Client: This site sets methionines, leucines and aromatic rings among glutamates and histidines, so a binder has to cover greasy side chains while accommodating polar neighbours. The target is an HPt domain-containing protein from Sphingobacterium, possibly just one domain of it.

Target: MIYQIIKPEIIQSAMMNNVEMIKQFLELYLLHTPLDFEKLTQAVSKKNKVDIAHYAHHIKPTMEYIGASEMRINFQELETLAKSDVLVEELEDTFTTIGKQFDLLMTELQSYLESLP

Starting minibinder: MMKKVLKALLVLIRFLKKNPDPEERMGLFMIYFDVYKADQRGGDPEEKAEEILNSDSEEGELLRKVVEEFMEEYGVDSVEDFLEKAEEIVEEEQ

Predicted structure:
């Protein structure tokens, strides 16, 4: 399987190729990360820059765990913009890009989890 | 070679599975990854774990809570004995 977002070798190295630990991690990630992303989505909808910065900051390191380097960069950009003087409308393109990446990310993680014995 | 502290954190993650609070389980994975990242970047994973353990953060509170629960369950009296016990558990499962 060729993945666009995740890098399974990063997950495998961190978990020492322990399939049971990888499965547990993926299951928890799939359960919790969408909830955090929904909070970010609500913050953007409400134009709450403090919450946008907070949730982007919170989600950002979790992108490293799965090798999603481009997504980490985009979450960092979103956090930086939210902390600046720009209007929320200036964040919309970055957030739209992240949203598309996030949808693909969830699909890839589910597919990777299903591929494990 | 996997460092002793990383092995100990994986043992805590498996221990916490019996008490399935998903937020705490995910939090412990995040702590593991922070320590793992320190090791991968040529830092000191033991120092990083100790910093977290002694910190005023939510991660520090979680780690202390889980270590204390493990120590009560296995009858160990110190962090040093916890690390030794965790390594025994890993070796027995090999």
């Amino acid at each position: 399987m060729i993945y666009q977002i995740i890098k399974p070798e990063i997950i495998q190295s961190a978990m020492m190729n322990n399939v049971e630990m990888i499965k547990q991690f993926l299951e928890l990630y799939l359960l919790h990360t969408p909830l955090d992303f929904e909070k970010l989505t609500q913050a953007v909808s409400k134009k709450n820059k403090v919450d946008i910065a907070h949730y982007a900051h919170h989600i950002k390191p979790t992108m490293e765990y799965i090798g999603a380097s481009e997504m980490r960069i985009n979450f960092q950009e979103l956090e930086t913009l939210a902390k600046s003087d720009v209007l929320v409308e200036e964040l919309e393109d970055t957030f739209t890009t992240i949203g598309k990446q996030f949808d693909l990310l969830m699909t890839e993680l589910q597919s990777y989890l299903e591929s494990l014995p | 070679m996997m460092k002793k502290v990383l092995k100990a954190l994986l043992v805590l993650i498996r221990f916490l599975k019996k008490n399935p609070d998903p937020e705490e389980r995910m939090g412990l994975f995040m702590i593991y990854f922070d320590v793992y990242k320190a090791d991968q970047r040529g830092g000191d994973p033991e120092e990083k774990a100790e910093e977290i353990l002694n910190s005023d953060s939510e991660e520090g509170e979680l780690l202390r809570k889980v270590v204390e629960e493990f120590m009560e369950e296995y009858g160990v009296d110190s962090v040093e004995d916890f690390l030794e016990k965790a390594e025994e558990i890993v070796e027995e499962e090999q």

Consultant: Every structure and outcome here is a computational prediction, and none comes from an assay. Substitutions always refer to the binder, and each variant is compared with the parent sequence, the best design up to that point.

Client: What does E23D/M26I/Y36F do in helix 2?

Consultant: Predicted binding is reduced. Binder D23 and I26 both keep target H32, and I26 adds target L28, but F36 holds only target A14, where tyrosine also reached M16. A new hydrogen bond from binder D34 to target Y65 is apparently not enough to compensate.

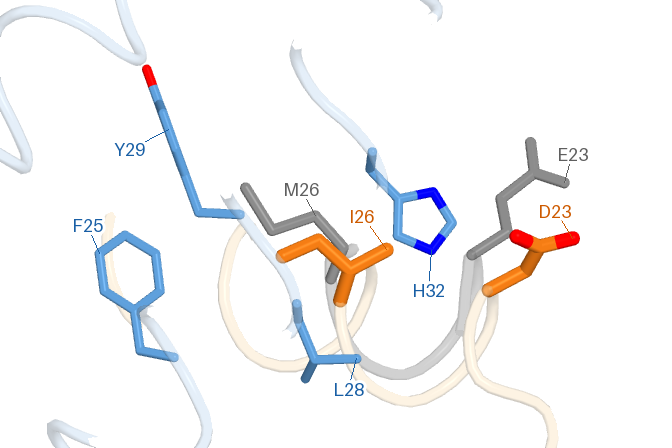
M26I/E23D beside target F25, L28, Y29 and H32, with old side chains gray, new ones orange and target residues blue. The close-ups each come from a single predicted structure, whose polar contacts are dashed; some don't hold up in repeat predictions, and the text doesn't count them.

Client: And R25L/Y36L/R41H, along the same helix?

Consultant: It is inferior by the score. Binder L25 still lies against target L28 but cannot make arginine's hydrogen bond to Q24. Binder L36 loses target M16, and H41 gives up a faint contact with target E64. Any of these losses could contribute.

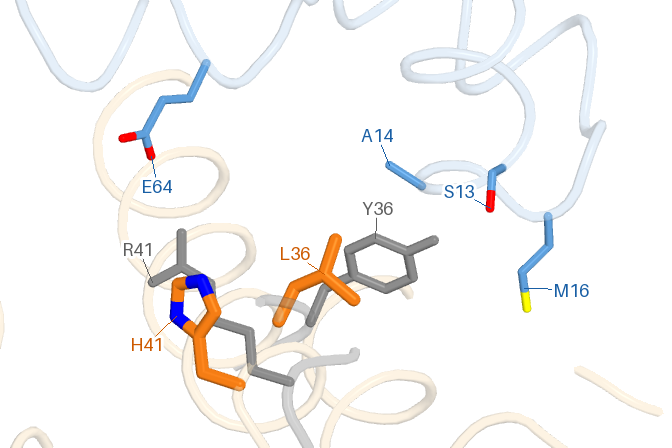
Y36L/R41H with target S13, A14, M16 and E64.

Client: How about E23T/M26L/F33Y?

Consultant: Predicted affinity falls sharply. Binder F33 nestles among target A14, M15, F25 and Y65. Tyrosine instead hydrogen-bonds to the target backbone at E64 and Y65 and leaves M15 and F25, perhaps a poor trade for nonpolar burial. Binder Y32 also loses target M15 and T23 only grazes target H32, though L26 gains target L28.

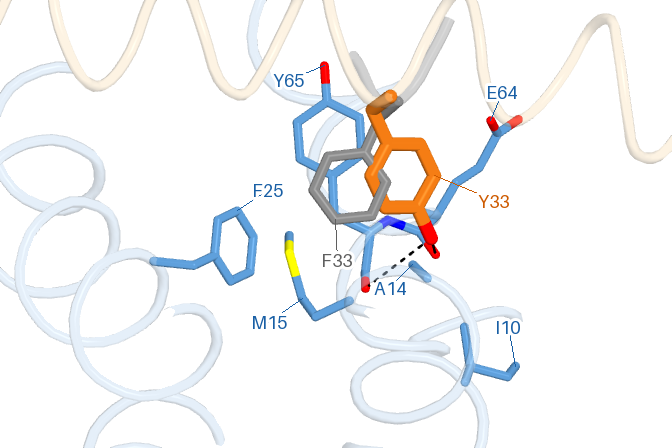
F33Y with target I10, A14, M15, F25, E64 and Y65.

Client: What about M2R/Y32A/F33I, which includes the N-terminal loop?

Consultant: Predicted binding is reduced. Binder R2 lets go of target M16, A32 loses tyrosine's hydrogen bond to the target A14 backbone, and I33 no longer reaches target F25. Less nonpolar coverage is a plausible cause, and binder E23 also ends up near the like charge of target D36.

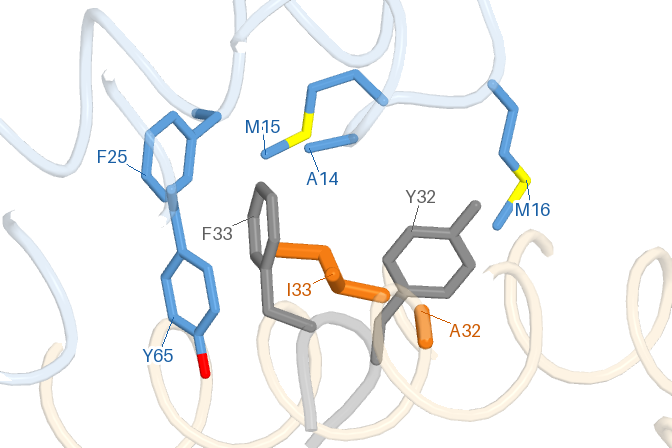
F33I/Y32A with target A14, M15, M16, F25 and Y65.

Client: And P22A/K37L, toward opposite ends of helix 2?

Consultant: Predicted affinity rises, and this becomes the parent sequence. Binder A22 moves from target L31 to H32, making a backbone hydrogen bond. Binder L37 trades a salt bridge with target E64 for packing against E64 and Y65, while binder M30 and D34 gain hydrogen bonds to that tyrosine. The helix may seat better, though neither substitution can be credited alone.

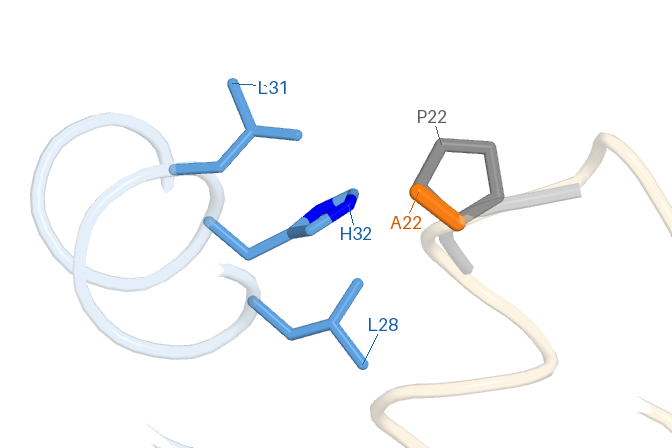
P22A with target L28, L31 and H32.

Client: What does R14K/V35I/E84D do?

Consultant: Predicted binding is essentially unchanged, so the parent sequence stays. In helix 1, binder K14 rests on target M21, where arginine only brushed N18, but binder E23 loses a backbone hydrogen bond to target H32. Binder positions 35 and 84 make no lasting contact with the target.

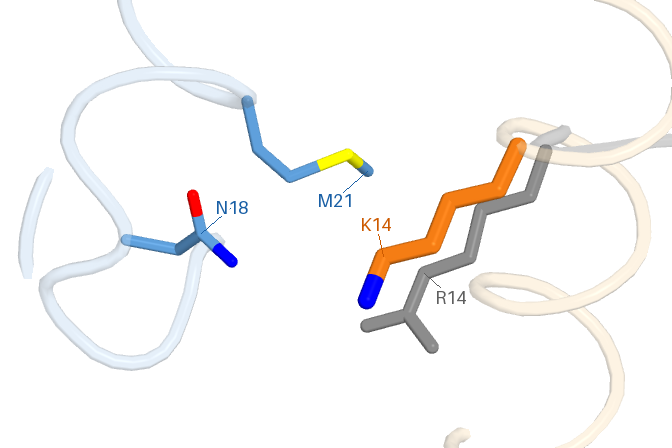
R14K with target N18 and M21.

Client: And K17R/M30V/F33R?

Consultant: It is far inferior by the score. The binder cannot be placed reliably, so its new contacts are unknown. Putting arginine's charge into the nonpolar patch that held binder F33 is a likely cause, but the partners of target E20 and T62, binder K17 and M30, change too.

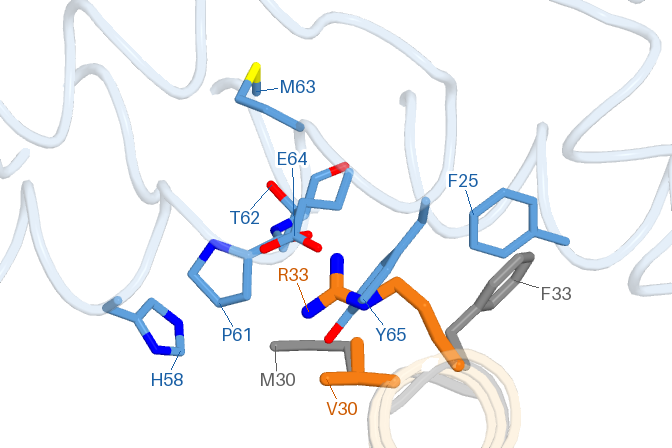
F33R/M30V laid onto the parent sequence's pose, with target F25, H58, P61, T62, M63, E64 and Y65.

Client: How does E23T/F29L/F33Y fare?

Consultant: Predicted affinity falls. Binder F29, in the middle of helix 2, spans target M15, M21, Q24, F25 and L28, while the smaller leucine keeps only F25 and L28. Binder Y33 retains phenylalanine's neighbours here, but T23 slips from target H32 and K17 loses its salt bridge to target E20, so the cost may be shared.

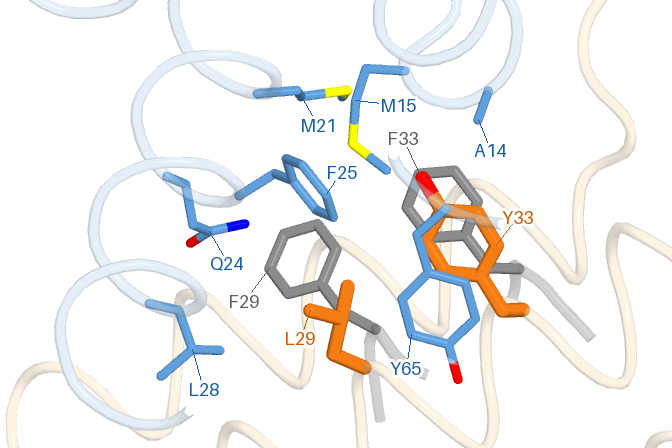
F33Y/F29L with target A14, M15, M21, Q24, F25, L28 and Y65.

Client: What about I13M/F29L/Y36L?

Consultant: Predicted binding is greatly reduced. Binder L29 holds only target F25, M13 in helix 1 scarcely reaches target M21, and L36 lacks the hydroxyl that bonded to target S13. Loosening both helices' hold on that methionine may be especially costly.

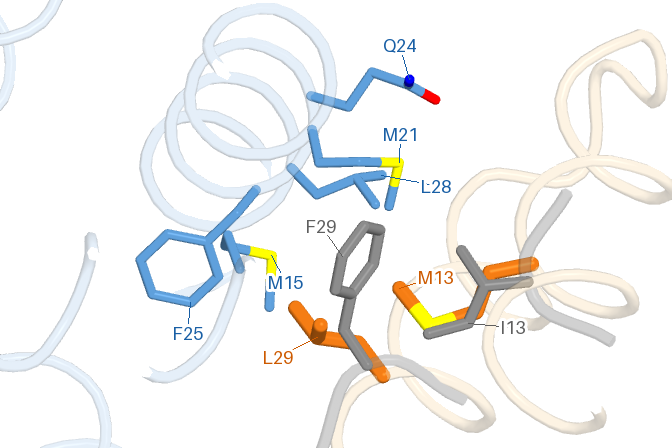
F29L/I13M with target M15, M21, Q24, F25 and L28.

Client: And E23Q/F33Y/D34S?

Consultant: Predicted affinity falls steeply. The short binder S34 loses aspartate's hydrogen bond and packing with target Y65, Q23 loses the backbone bond to target H32, and the salt bridge to target E20 goes. Binder Y33 keeps its neighbours, so any penalty there, perhaps for burying a hydroxyl, does not show in its contacts.

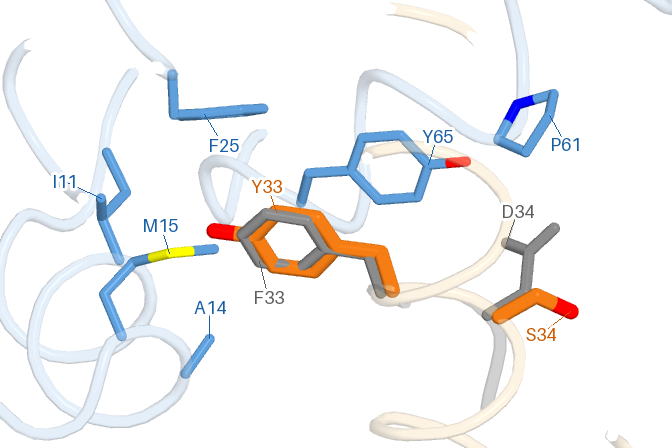
F33Y/D34S with target I11, A14, M15, F25, P61 and Y65.

Client: What happens with A22N/M30A/Y36F?

Consultant: The variant is about level by the score and is not kept. Binder A30 loses target T62 but stays on Y65, and F36 replaces the hydrogen bond to target S13 with packing. Binder N22 picks up target L28 and L31, which may offset those losses.

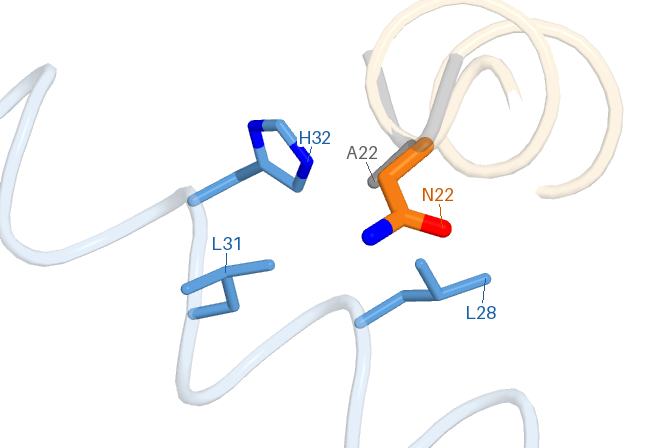
A22N with target L28, L31 and H32.

Client: And M30N/D34Y/R41G?

Consultant: Predicted binding is much reduced. Binder N30 hydrogen-bonds to target Y65 but leaves T62, the bulky Y34 hardly meets target Y65, and G41 removes a salt bridge to target E64. Glycine and asparagine also favor helices less than the residues they replace, which may add to the damage.

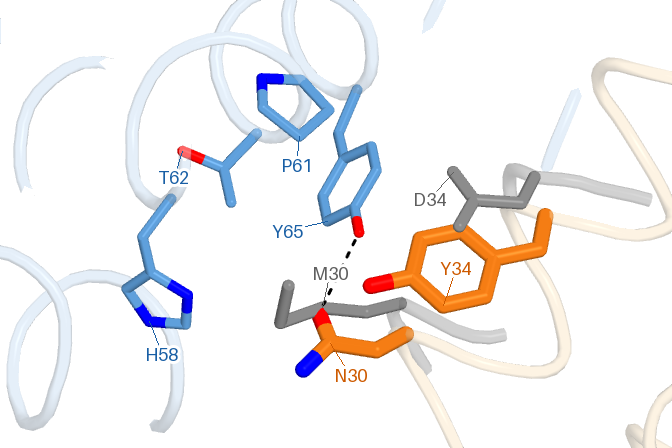
M30N/D34Y with target H58, P61, T62 and Y65.

Client: How about K17H/A22H/F29I?

Consultant: Predicted binding is about the same, and the parent sequence stands. Binder H17 loses the salt bridge to target E20, H22 moves to target L31, and I29 touches only target F25 and Y65. Helix 1 gains contacts with target M15, M16 and M21, possibly covering for the missing ring.

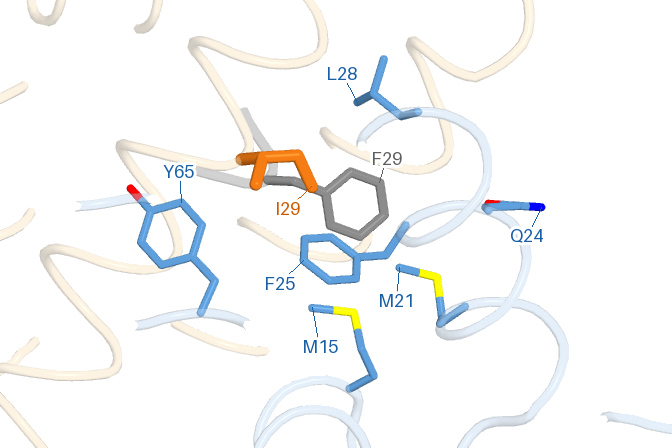
F29I with target M15, M21, Q24, F25, L28 and Y65.

Client: And R14K/A38I/A86V?

Consultant: It is superior by the score and becomes the parent sequence. Binder K14 settles against target M21, but it did that in R14K/V35I/E84D with no net gain. Binder I38 in helix 2 and V86 in helix 5 have no stable target contact. They might affect the binder's own packing, but the contacts do not explain this result.

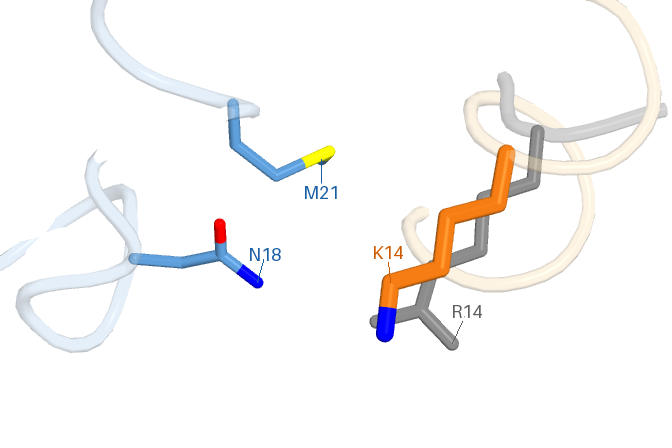
R14K with target N18 and M21.

Client: What does L10I/F33M/Y36K do?

Consultant: Predicted affinity holds roughly steady, and the variant is set aside. Binder M33, flexible and nonpolar, keeps target A14, M15 and Y65 while losing F25. Binder K36 drops the hydrogen bond to target S13, but binder Q40 supplies one, and I10 meets target M21 as K14 and F29 leave it. These exchanges seem to balance.

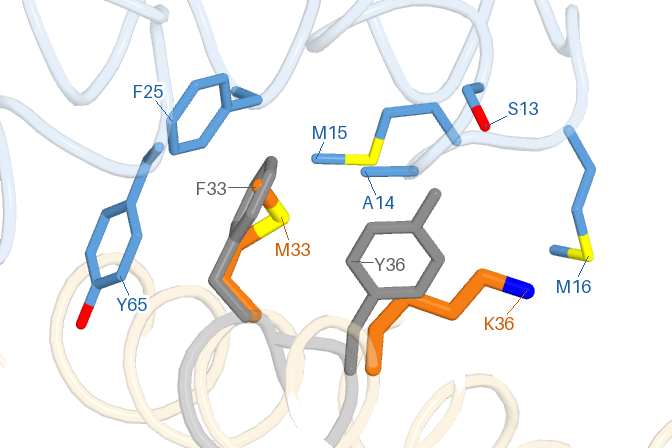
F33M/Y36K with target S13, A14, M15, M16, F25 and Y65.

Client: And A22N/R25L/Y32L?

Consultant: Predicted binding is strongly reduced. The binder shifts on the target, and none of the new side chains holds a contact. Binder R25 had covered target L28, while Y32 lay over target A14 and M15 and bonded to the A14 backbone. Since A22N was tolerated earlier, the leucines are the likelier cause.

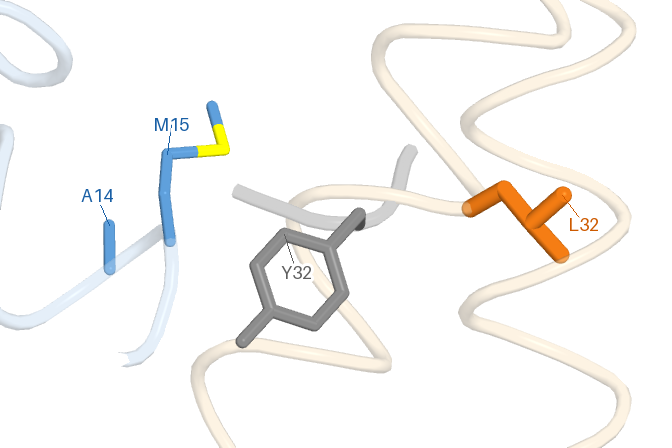
Y32L with target A14 and M15.

Client: What about E23L/R25G/M30G?

Consultant: This one is far inferior by the score. Binder L23 keeps target H32 and adds a backbone hydrogen bond, but G25 and G30 only skim target L28 and Y65, and binder L37 loses Y65 too. The glycines remove packing surface and probably loosen helix 2.

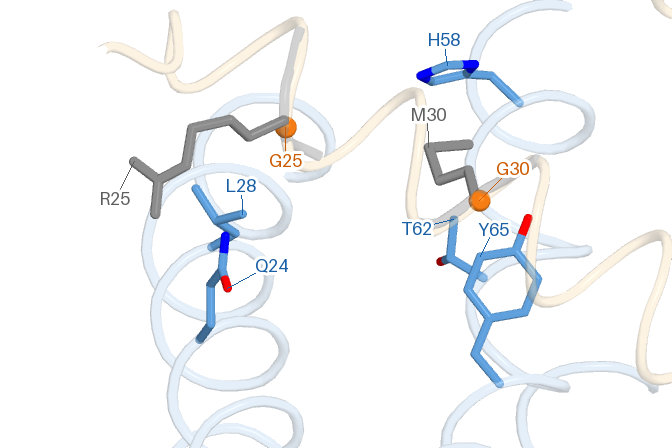
M30G/R25G with target Q24, L28, H58, T62 and Y65.

Client: And K17E/F29Y/Y32I?

Consultant: Predicted affinity falls. Binder E17 reverses the charge that paired with target E20, and I32 loses the bond to the target A14 backbone along with most of its packing. Binder Y29 gains hydrogen bonds to target Q24 and the M21 backbone, but its own effect cannot be separated out.

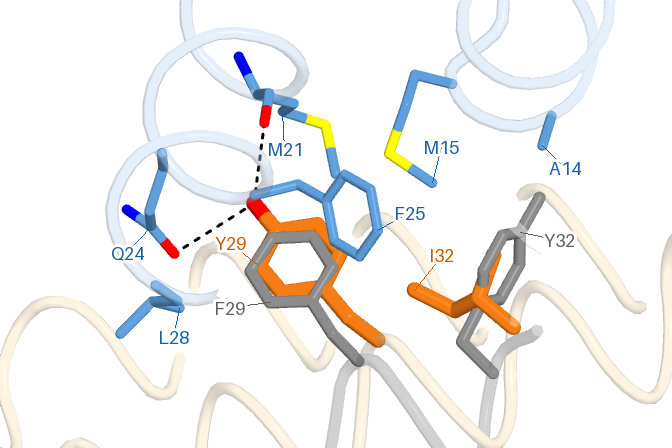
F29Y/Y32I with target A14, M15, M21, Q24, F25 and L28.

Client: Which design comes out best overall?

Consultant: The one carrying P22A/K37L and R14K/A38I/A86V. Its predicted binding is greatly improved over the start, and its interface is modelled with confidence.

Final design: MMKKVLKALLVLIKFLKKNPDAEERMGLFMIYFDVYLIDQRGGDPEEKAEEILNSDSEEGELLRKVVEEFMEEYGVDSVEDFLEKVEEIVEEEQ

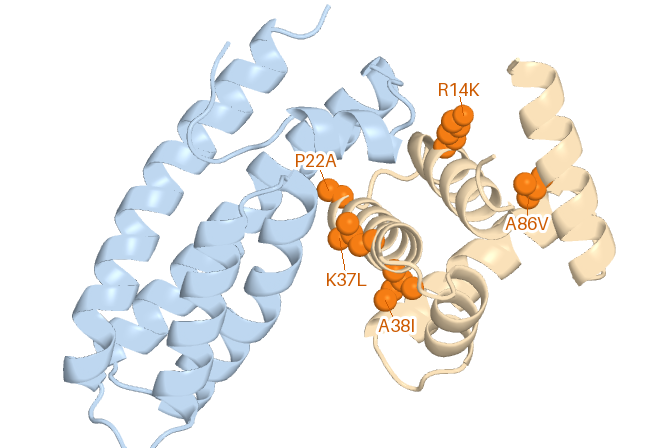
The final complex, with the target pale blue, the binder pale orange and the R14K/P22A/K37L/A38I/A86V side chains as orange spheres.

Client: So what does this target want from a binder?

Consultant: The predictions favor a helix with a nonpolar centre and polar contacts around it, though substitutions come in groups, so each preference is an inference. Binder F29 and F33 cover the patch around target M15 and F25. Isoleucine at 29 and methionine at 33 are each tolerated in one setting, whereas every variant with leucine or tyrosine at 29, or tyrosine, isoleucine or arginine at 33, is inferior.

Around that centre, they favor binder Y32 at the target A14 backbone, D34 at target Y65 and R25 over target L28, since every variant replacing one of them loses ground. Alanine at binder position 22 is favored together with leucine at 37, which lies against target E64 and Y65. Binder position 30 accepts methionine or alanine, and 36 can do without its hydroxyl in some settings. Binder I13 and K14 cover target M21, while K17 and R41 pair with target E20 and E64, although the E20 bridge is not always needed. The predictions argue against charge in the nonpolar centre, an acid facing target E20, and new glycines along helix 2.